# Fitting a nanobody to the helices and strands of an HxlR-type domain

How can a binder cover exposed hydrocarbon when charged and polar groups lie right beside it? That is the problem posed by this site on an HTH hxlR-type domain-containing protein from unclassified Theionarchaea, where isoleucine and leucine sit among arginine, lysine, histidine and glutamate. All structures and outcomes here come from a prediction model rather than measurement, and real binding may differ.

Target sequence: MPKIKRELEYRFLYTLGLKGTIRILKFLKKHGKGQYKDLLELDLIVSTLNDRVRTLIKMGLISHNITLIEKREEWYTLTKKGKKVLNLVLKLEKVIKEQ

Starting nanobody: EVQLVESGGGVVQPGGSLRLSCAASGFTDFILIMYWYRQAAGIERELIASIQYDGETKYVDSVKGRFTISRDNSENTMYLQMNSLRAEDTGLYYCTAIELRLGGGRSSFRLYWGQGTLVTVSS

Predicted complex (target, then binder):
């Protein structure tokens, strides 16, 4: 493993830059919500998807929702914080890609 | 093997306060949602409050304004601050929790129950 786990100046940037992170946030923004099966279609290896979902929940950028009725349903949504973070990331991307 | 351990129950006079705790351990990923239920003698368990991983709360009307649920994700512990207690609040208070598990290309969750802690509000 690289040394990137030790003393990162901006750990949150490293985390946001991980494969799939922004892809998941964009999906949830566009669709409002998504089930786990929908996230499997985002072209990520399963172990990567699971790690990203765990990380995004812990960062407070997405929420996992369930119903506890006879047919248990689950889905993911962006939090208010997640929406704000995604918008800022997109602005950063636009600035960096300027000619 | 998730274990939920409640504490903080006891005997209190009407108008008094108690603070219940529920510590979770043994989970693989993390505890998403935690609940407090209560059960008076001879009746079914009643959901009274819930708290999400992000801190969002819900209450039944009978406890709104009197009870406050909170959680500390770093300690994996949930609390119930009970103020202005009434005789009708007497019962066994159960902690429950939903564990999210991600693995093998599936998302699944499991519900766990604690053993309960007794709250008695003397009339």
């Amino acid at each position: 493993m690289p040394k990137i786990k030790r003393e990162l100046e901006y750990r949150f940037l490293y985390t946001l830059g991980l494969k799939g992170t922004i892809r998941i946030l964009k999906f949830l923004k566009k669709h409002g919500k998504g089930q786990y099966k929908d996230l499997l279609e985002l072209d990520l290896i399963v172990s990567t998807l699971n790690d990203r979902v765990r990380t995004l929940i812990k960062m407070g950028l997405i929420s996992h929702n369930i119903t506890l009725i006879e047919k248990r349903e689950e889905w993911y949504t962006l939090t208010k914080k997640g929406k704000k973070v995604l918008n800022l990331v997109l602005k950063l991307e636009k600035v960096i890609k300027e000619q | 093997e998730v274990q939920l351990v409640e504490s903080g129950g006891g005997v209190v006079q009407p108008g008094g306060s108690l603070r219940l705790s529920c510590a979770a351990s043994g989970f693989t990923d993390f505890i998403l949602i935690m609940y407090w239920y209560r059960q008076a003698a001879g009746i079914e368990r009643e959901l009274i409050a819930s708290i999400q991983y992000d801190g969002e709360t819900k209450y039944v009307d009978s406890v709104k304004g009197r009870f406050t649920i909170s959680r500390d994700n770093s300690e994996n512990t949930m609390y119930l601050q009970m103020n202005s207690l009434r005789a009708e609040d007497t019962g066994l208070y159960y902690c429950t929790a939903i564990e999210l598990r991600l693995g093998g290309g599936r998302s699944s969750f499991r519900l766990y129950w604690g053993q309960g802690t007794l709250v008695t509000v003397s009339s």

Numbering is sequential along each chain and follows no antibody scheme. Every edit falls in one of the nanobody's binding loops, CDR1 to CDR3. Each step is compared with the running best, initially the starting design, and only improvements are carried forward.

## CDR3 and CDR2 along the target's strands

Step 1 puts valine in place of Ser107 and arginine in place of Phe109, both in CDR3. The serine touches target Tyr36 and hydrogen-bonds to Glu74, while the phenylalanine covers target Ile66, Leu68, Arg72 and Glu74. In which direction do these edits push binding?

Prediction: Nowhere; it stays about level. Val107 keeps only target Tyr36, and Arg109 only target Ile66, which suggests that the lost contacts are dispensable.

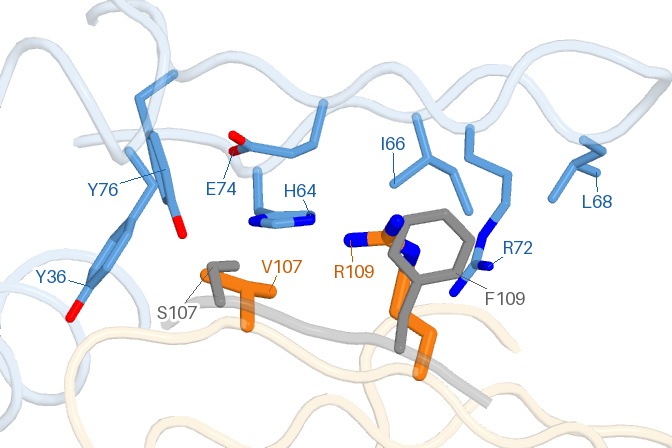
Valine in place of Ser107 and arginine in place of Phe109 near target Tyr36, Ile66 and Glu74, with old side chains gray, new ones orange and target residues blue. Here and below, any dashes link polar atoms that lie close in one sampled model; the text goes by what most predictions agree on, which may be fewer bonds.

Step 2 puts lysine in place of Gln52 and glutamate in place of Asp54, in CDR2. The glutamine grazes target His64, and the aspartate grazes target Ser63 and Thr79. What happens to binding in this variant?

Prediction: It likely goes up, and both edits are kept. Lys52 hydrogen-bonds to target Ser63 and Asn65, while Glu54 bonds to target Ser63 and rests against Thr79. The longer side chains seem to reach the strand better, outweighing contacts lost by binder Ile33 and Phe109.

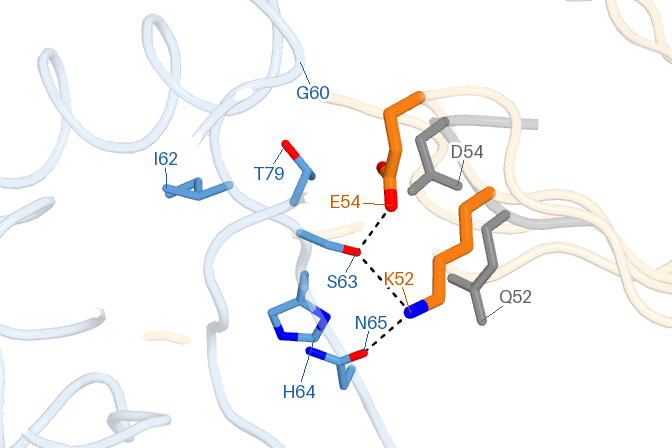
Lysine in place of Gln52 and glutamate in place of Asp54, with target Ser63, Asn65 and Thr79.

## CDR3 beside the helices

Step 3 puts aspartate in place of Gly104 and asparagine in place of Arg106. The old residues only brush target Val46 and Tyr36, respectively. Is binding to the target diminished in this variant?

Prediction: No, it is about the same. The replacements remain just as peripheral, and a new hydrogen bond from the backbone of binder Gly103 to target Asn50 brings no evident benefit.

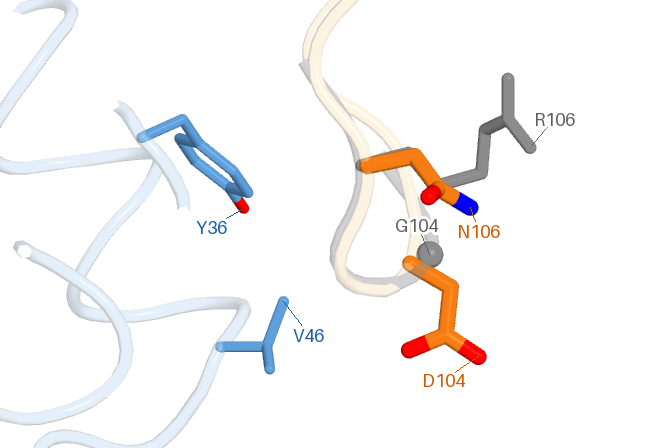
Aspartate in place of Gly104 and asparagine in place of Arg106, with target Tyr36 and Val46.

Step 4 puts tyrosine in place of Leu102. The leucine nestles among target Tyr36, Asn50, Val53 and Arg54, and its backbone hydrogen-bonds to that arginine. How is binding affected?

Prediction: Negatively. Tyr102 has the same four neighbors but trades the backbone bond for a hydrogen bond to target Tyr76. Binder Ser107 also slips off target Tyr36. Although other contacts form, the large, flat ring probably fits here less well than leucine.

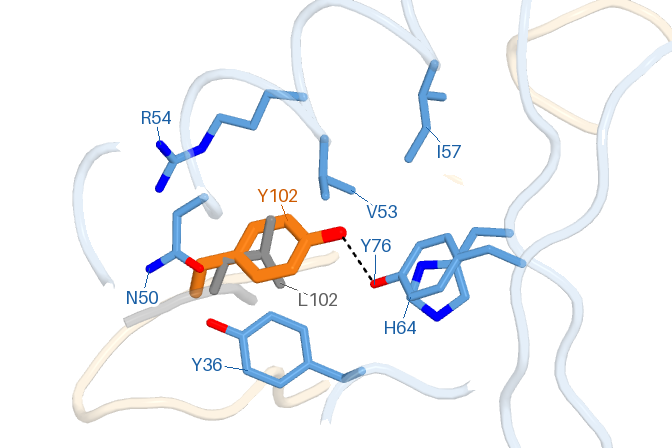
Tyrosine in place of Leu102, with target Tyr36, Asn50, Val53, Arg54 and Tyr76.

## The base of CDR3

Step 5 puts valine in place of Ile98 and aspartate in place of Arg110. The isoleucine lies against target Ile66, and the arginine has no lasting partner on the target. In which direction does this pair push binding?

Prediction: Upward, and both edits join the running best. Val98 still meets target Ile66, Asp110 forms a salt bridge with target Arg72, and binder Phe109 and Leu111 gain contacts nearby. Reversing a positive charge near an arginine plausibly helps, though the valine's share cannot be separated.

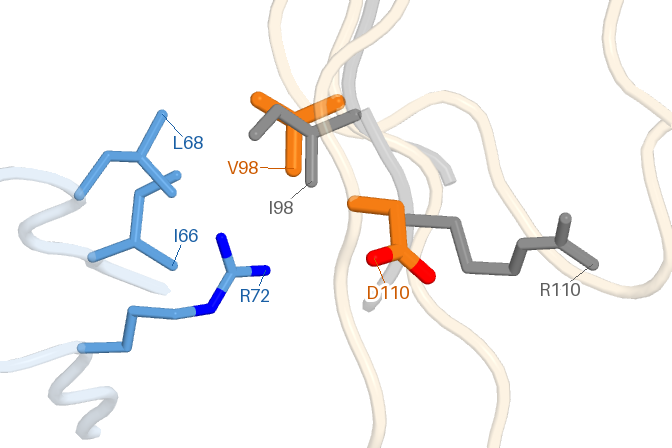
Valine in place of Ile98 and aspartate in place of Arg110, with target Ile66, Leu68 and Arg72.

Step 6 puts threonine in place of Arg106 and tyrosine in place of Phe109. The arginine skims target Tyr36, while the phenylalanine now spans target Ile66, Leu68 and Arg72 through Glu74. What happens to binding?

Prediction: It likely stays put. Thr106 remains marginal, Tyr109 retains only target Ile66 and Arg72, and binder Asp110 loses its salt bridge. New packing elsewhere, including binder Tyr35 against target Leu68, may compensate.

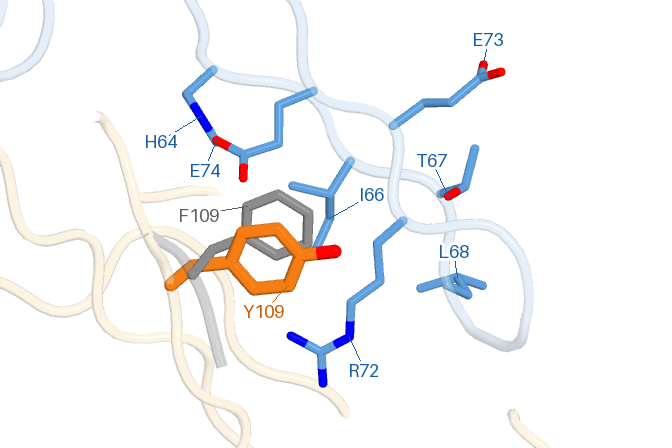
Tyrosine in place of Phe109, with target Ile66, Leu68 and Arg72.

## CDR1 and CDR3 where helix meets strand

Step 7 puts leucine in place of Phe30 in CDR1 and glycine in place of Arg106 in CDR3. The phenylalanine lies on the target helix at Arg54, Ile57 and Lys58, while the binder's arginine hardly reaches target Tyr36. Is binding diminished?

Prediction: No; it is enhanced, and both edits are kept. Leu30 covers the same three residues, and Gly106 stays peripheral. New hydrogen bonds join binder Lys52 to the backbone of target His64, and the backbone of binder Ser108 to target Glu74, although Asp110 loses its salt bridge. A smaller side chain, a more flexible loop or both may let the binder settle better.

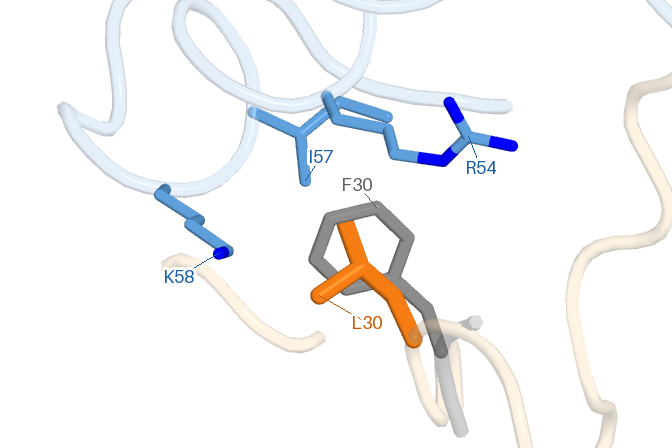
Leucine in place of Phe30, with target Arg54, Ile57 and Lys58.

Step 8 puts glutamine in place of Leu32 and tyrosine in place of Leu102. The first leucine, in CDR1, bridges target Ile57 and His64, and the second sits among target Tyr36, Asn50, Val53 and Arg54. How is binding affected by the pair?

Prediction: Negatively. Gln32 leaves target Ile57 and hydrogen-bonds to His64. Tyr102 loses the backbone bond to target Arg54, and binder Ser107 loses both its partners. The tyrosine is the likelier cause, since it is unfavorable alone in step 4.

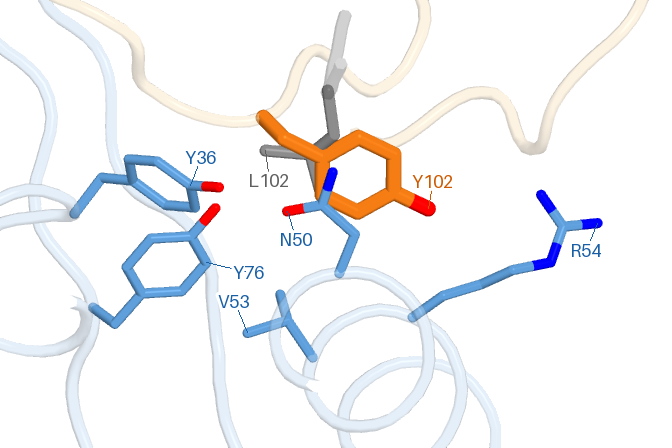
Tyrosine in place of Leu102, with target Tyr36, Asn50, Val53 and Arg54.

Step 9 puts aspartate in place of Leu30, which rests on target Arg54, Ile57 and Lys58. In which direction does this edit push binding?

Prediction: Sharply downward. Asp30 makes a salt bridge with target Lys58 but gives up the leucine's packing, and binder Leu32 parts from target His64. Arginine and lysine have long hydrocarbon stems, so this positively charged patch apparently gains more from nonpolar cover than from an opposite charge.

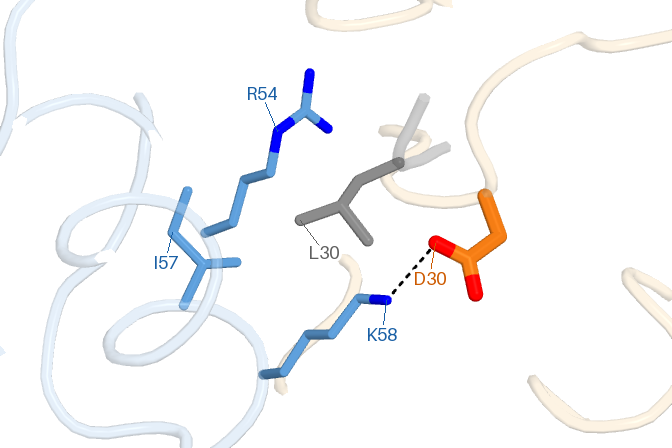
Aspartate in place of Leu30, with target Arg54, Ile57 and Lys58.

Step 10 puts threonine in place of Leu32, which contacts target Ile57 and His64. What happens to binding in this variant?

Prediction: It likely goes up, and the edit is kept. Thr32 both touches and hydrogen-bonds to target His64. Binder Ile33, Glu54 and Leu100 gain packing against target Ile66, Gly60 and His64, respectively. A small hydroxyl-bearing residue seems to suit the polar histidine ring while letting its neighbors close in.

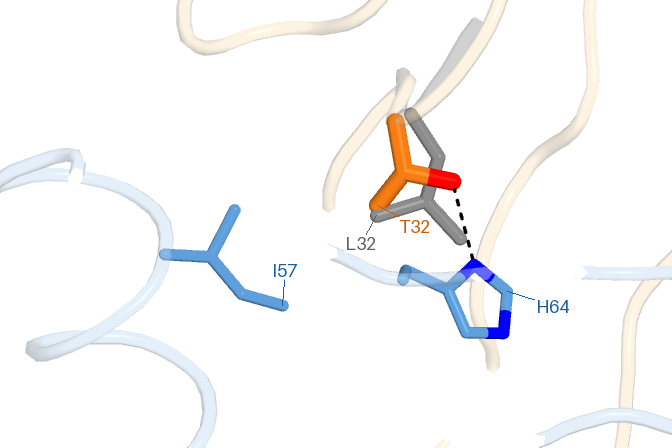
Threonine in place of Leu32, with target Ile57 and His64.

Step 11 puts proline in place of Ile33 and lysine in place of Gly106. The isoleucine, in CDR1, leans on target Ile66, and the glycine grazes target Tyr36. Is binding diminished?

Prediction: Yes, greatly. Pro33 scarcely reaches target His64 and Ile66, and Lys106 remains at the rim. Binder Leu30 loses target Ile57 and Lys58, and Thr32 loses its hydrogen bond. Proline's constrained backbone probably distorts CDR1, though the lysine may contribute.

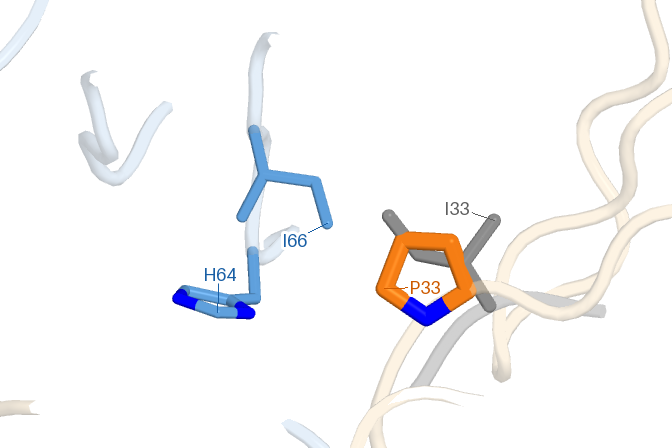
Proline in place of Ile33, with target His64 and Ile66.

Step 12 puts valine in place of Leu30 and tyrosine in place of Leu100. The first leucine covers target Arg54, Ile57 and Lys58, while the second, in CDR3, meets target His64 and Tyr76. How is binding affected?

Prediction: Very negatively. Tyr100 keeps both partners, adds target Ile57 and hydrogen-bonds to Tyr76, but Val30 only brushes the helix. Valine may be too short, the tyrosine may crowd the interface, or both.

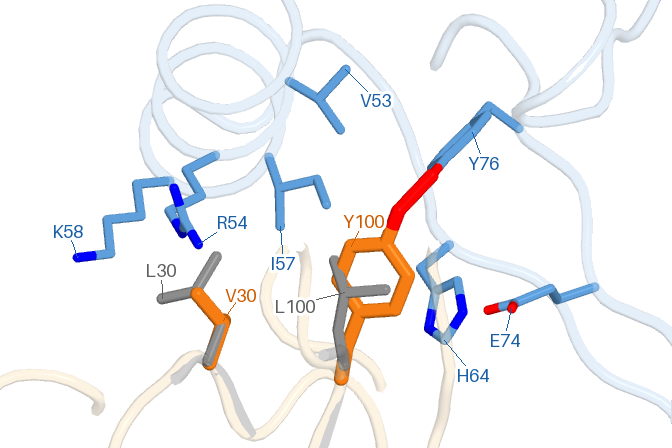
Valine in place of Leu30 and tyrosine in place of Leu100, with target Ile57, Lys58, His64 and Tyr76.

Step 13 puts isoleucine in place of Leu30, on that same helical patch, and serine in place of Gly103, a CDR3 residue just touching target Asn50. In which direction do these edits push binding?

Prediction: Nowhere to speak of. Ile30 holds target Arg54, Ile57 and Lys58, and Ser103 adds no firm contact. A nonpolar side chain of leucine's size appears to serve despite different branching.

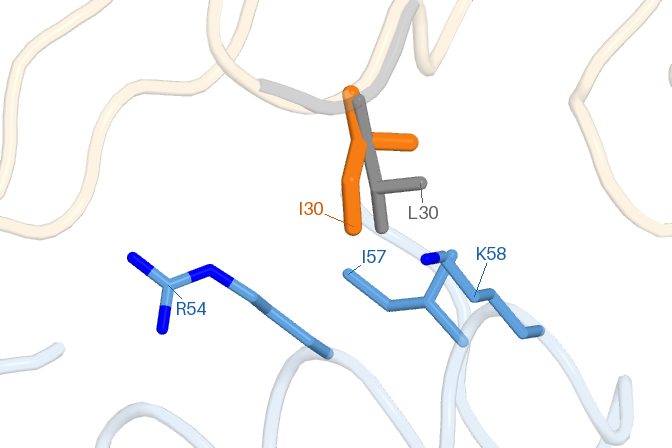
Isoleucine in place of Leu30, with target Arg54, Ile57 and Lys58.

## CDR3 near target Tyr36 and Leu68

Step 14 puts arginine in place of Gly106 and glycine in place of Ser107. The existing glycine skims target Tyr36, while the serine rests on that ring and hydrogen-bonds to target Glu74. What happens to binding?

Prediction: It likely stays put. Neither new residue makes firm contact, and binder Leu102 loses its backbone bond to target Arg54. That bond thus seems expendable, which points to side-chain fit as the trouble in step 4.

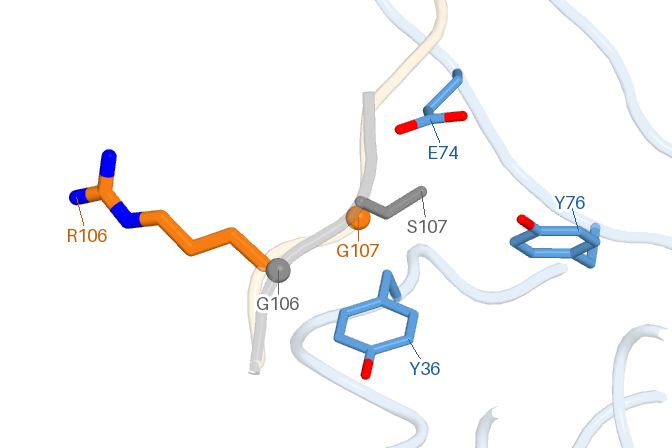
Arginine in place of Gly106 and glycine in place of Ser107, with target Tyr36, Glu74 and Tyr76.

Step 15 puts alanine in place of Gly106, at the fringe of target Tyr36. Is binding diminished?

Prediction: No, it is essentially unchanged. Ala106 makes the same glancing contact, so its methyl group probably finds little to cover.

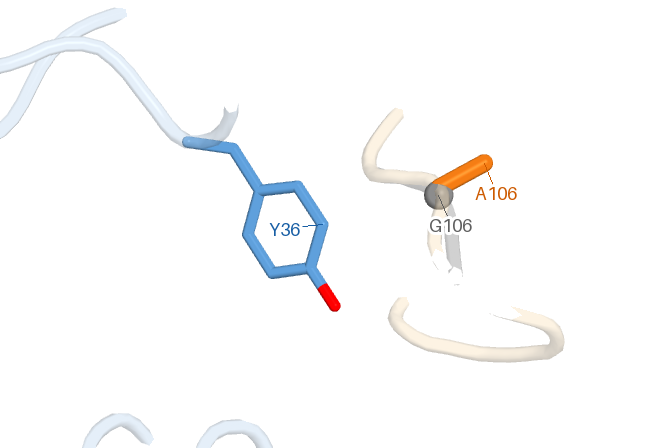
Alanine in place of Gly106, with target Tyr36.

Step 16 puts serine in place of Gly106 and tyrosine in place of Leu111. The glycine brushes target Tyr36, and the leucine lies against target Leu68. How is binding affected?

Prediction: It isn't, really. Ser106 stays peripheral and Tyr111 keeps the contact with target Leu68, where there seems to be room for a ring.

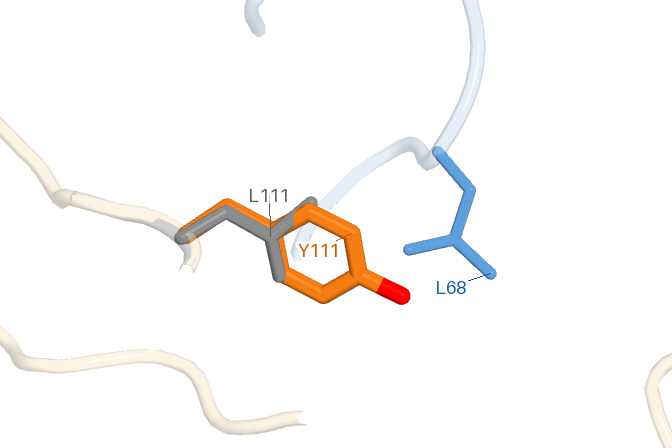
Tyrosine in place of Leu111, with target Leu68.

## The whole interface

The overall best is the design from step 10, which carries Leu30, Thr32, Lys52, Glu54, Val98, Gly106 and Asp110. It is predicted to bind far better than the starting nanobody, and its interface is modelled with confidence.

Final sequence: EVQLVESGGGVVQPGGSLRLSCAASGFTDLITIMYWYRQAAGIERELIASIKYEGETKYVDSVKGRFTISRDNSENTMYLQMNSLRAEDTGLYYCTAVELRLGGGGSSFDLYWGQGTLVTVSS

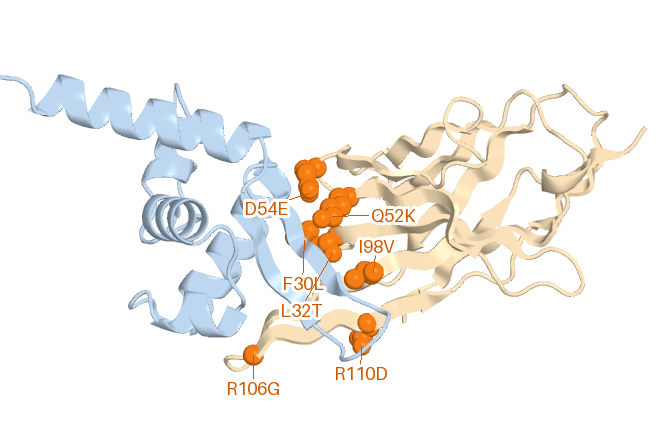
The final complex, with the target pale blue, the binder pale orange and side chains that differ from the start as orange spheres.

On the target's helices, the predictions favor medium-sized aliphatic side chains: leucine or isoleucine at binder position 30, and leucine at 102. Along the strand from target Ser63 to Asn65, they favor hydrogen-bonding partners, namely threonine at 32 and the pair of lysine at 52 and glutamate at 54. Binder Ile33 and Val98 supply nonpolar cover for target Ile66, and Leu100 lies against target His64 and Tyr76. Valine at 98 and aspartate at 110 are favored together, although the aspartate's salt bridge does not persist.

The predictions tolerate the edits tried at binder positions 103, 104, 107, 109 and 111, and a range of side chains at 106. They disfavor aspartate at 30 and tyrosine at 102, even though each makes a new polar bond. Proline at 33, valine at 30 and tyrosine at 100 are also best avoided, with the caution that each appears only alongside another edit.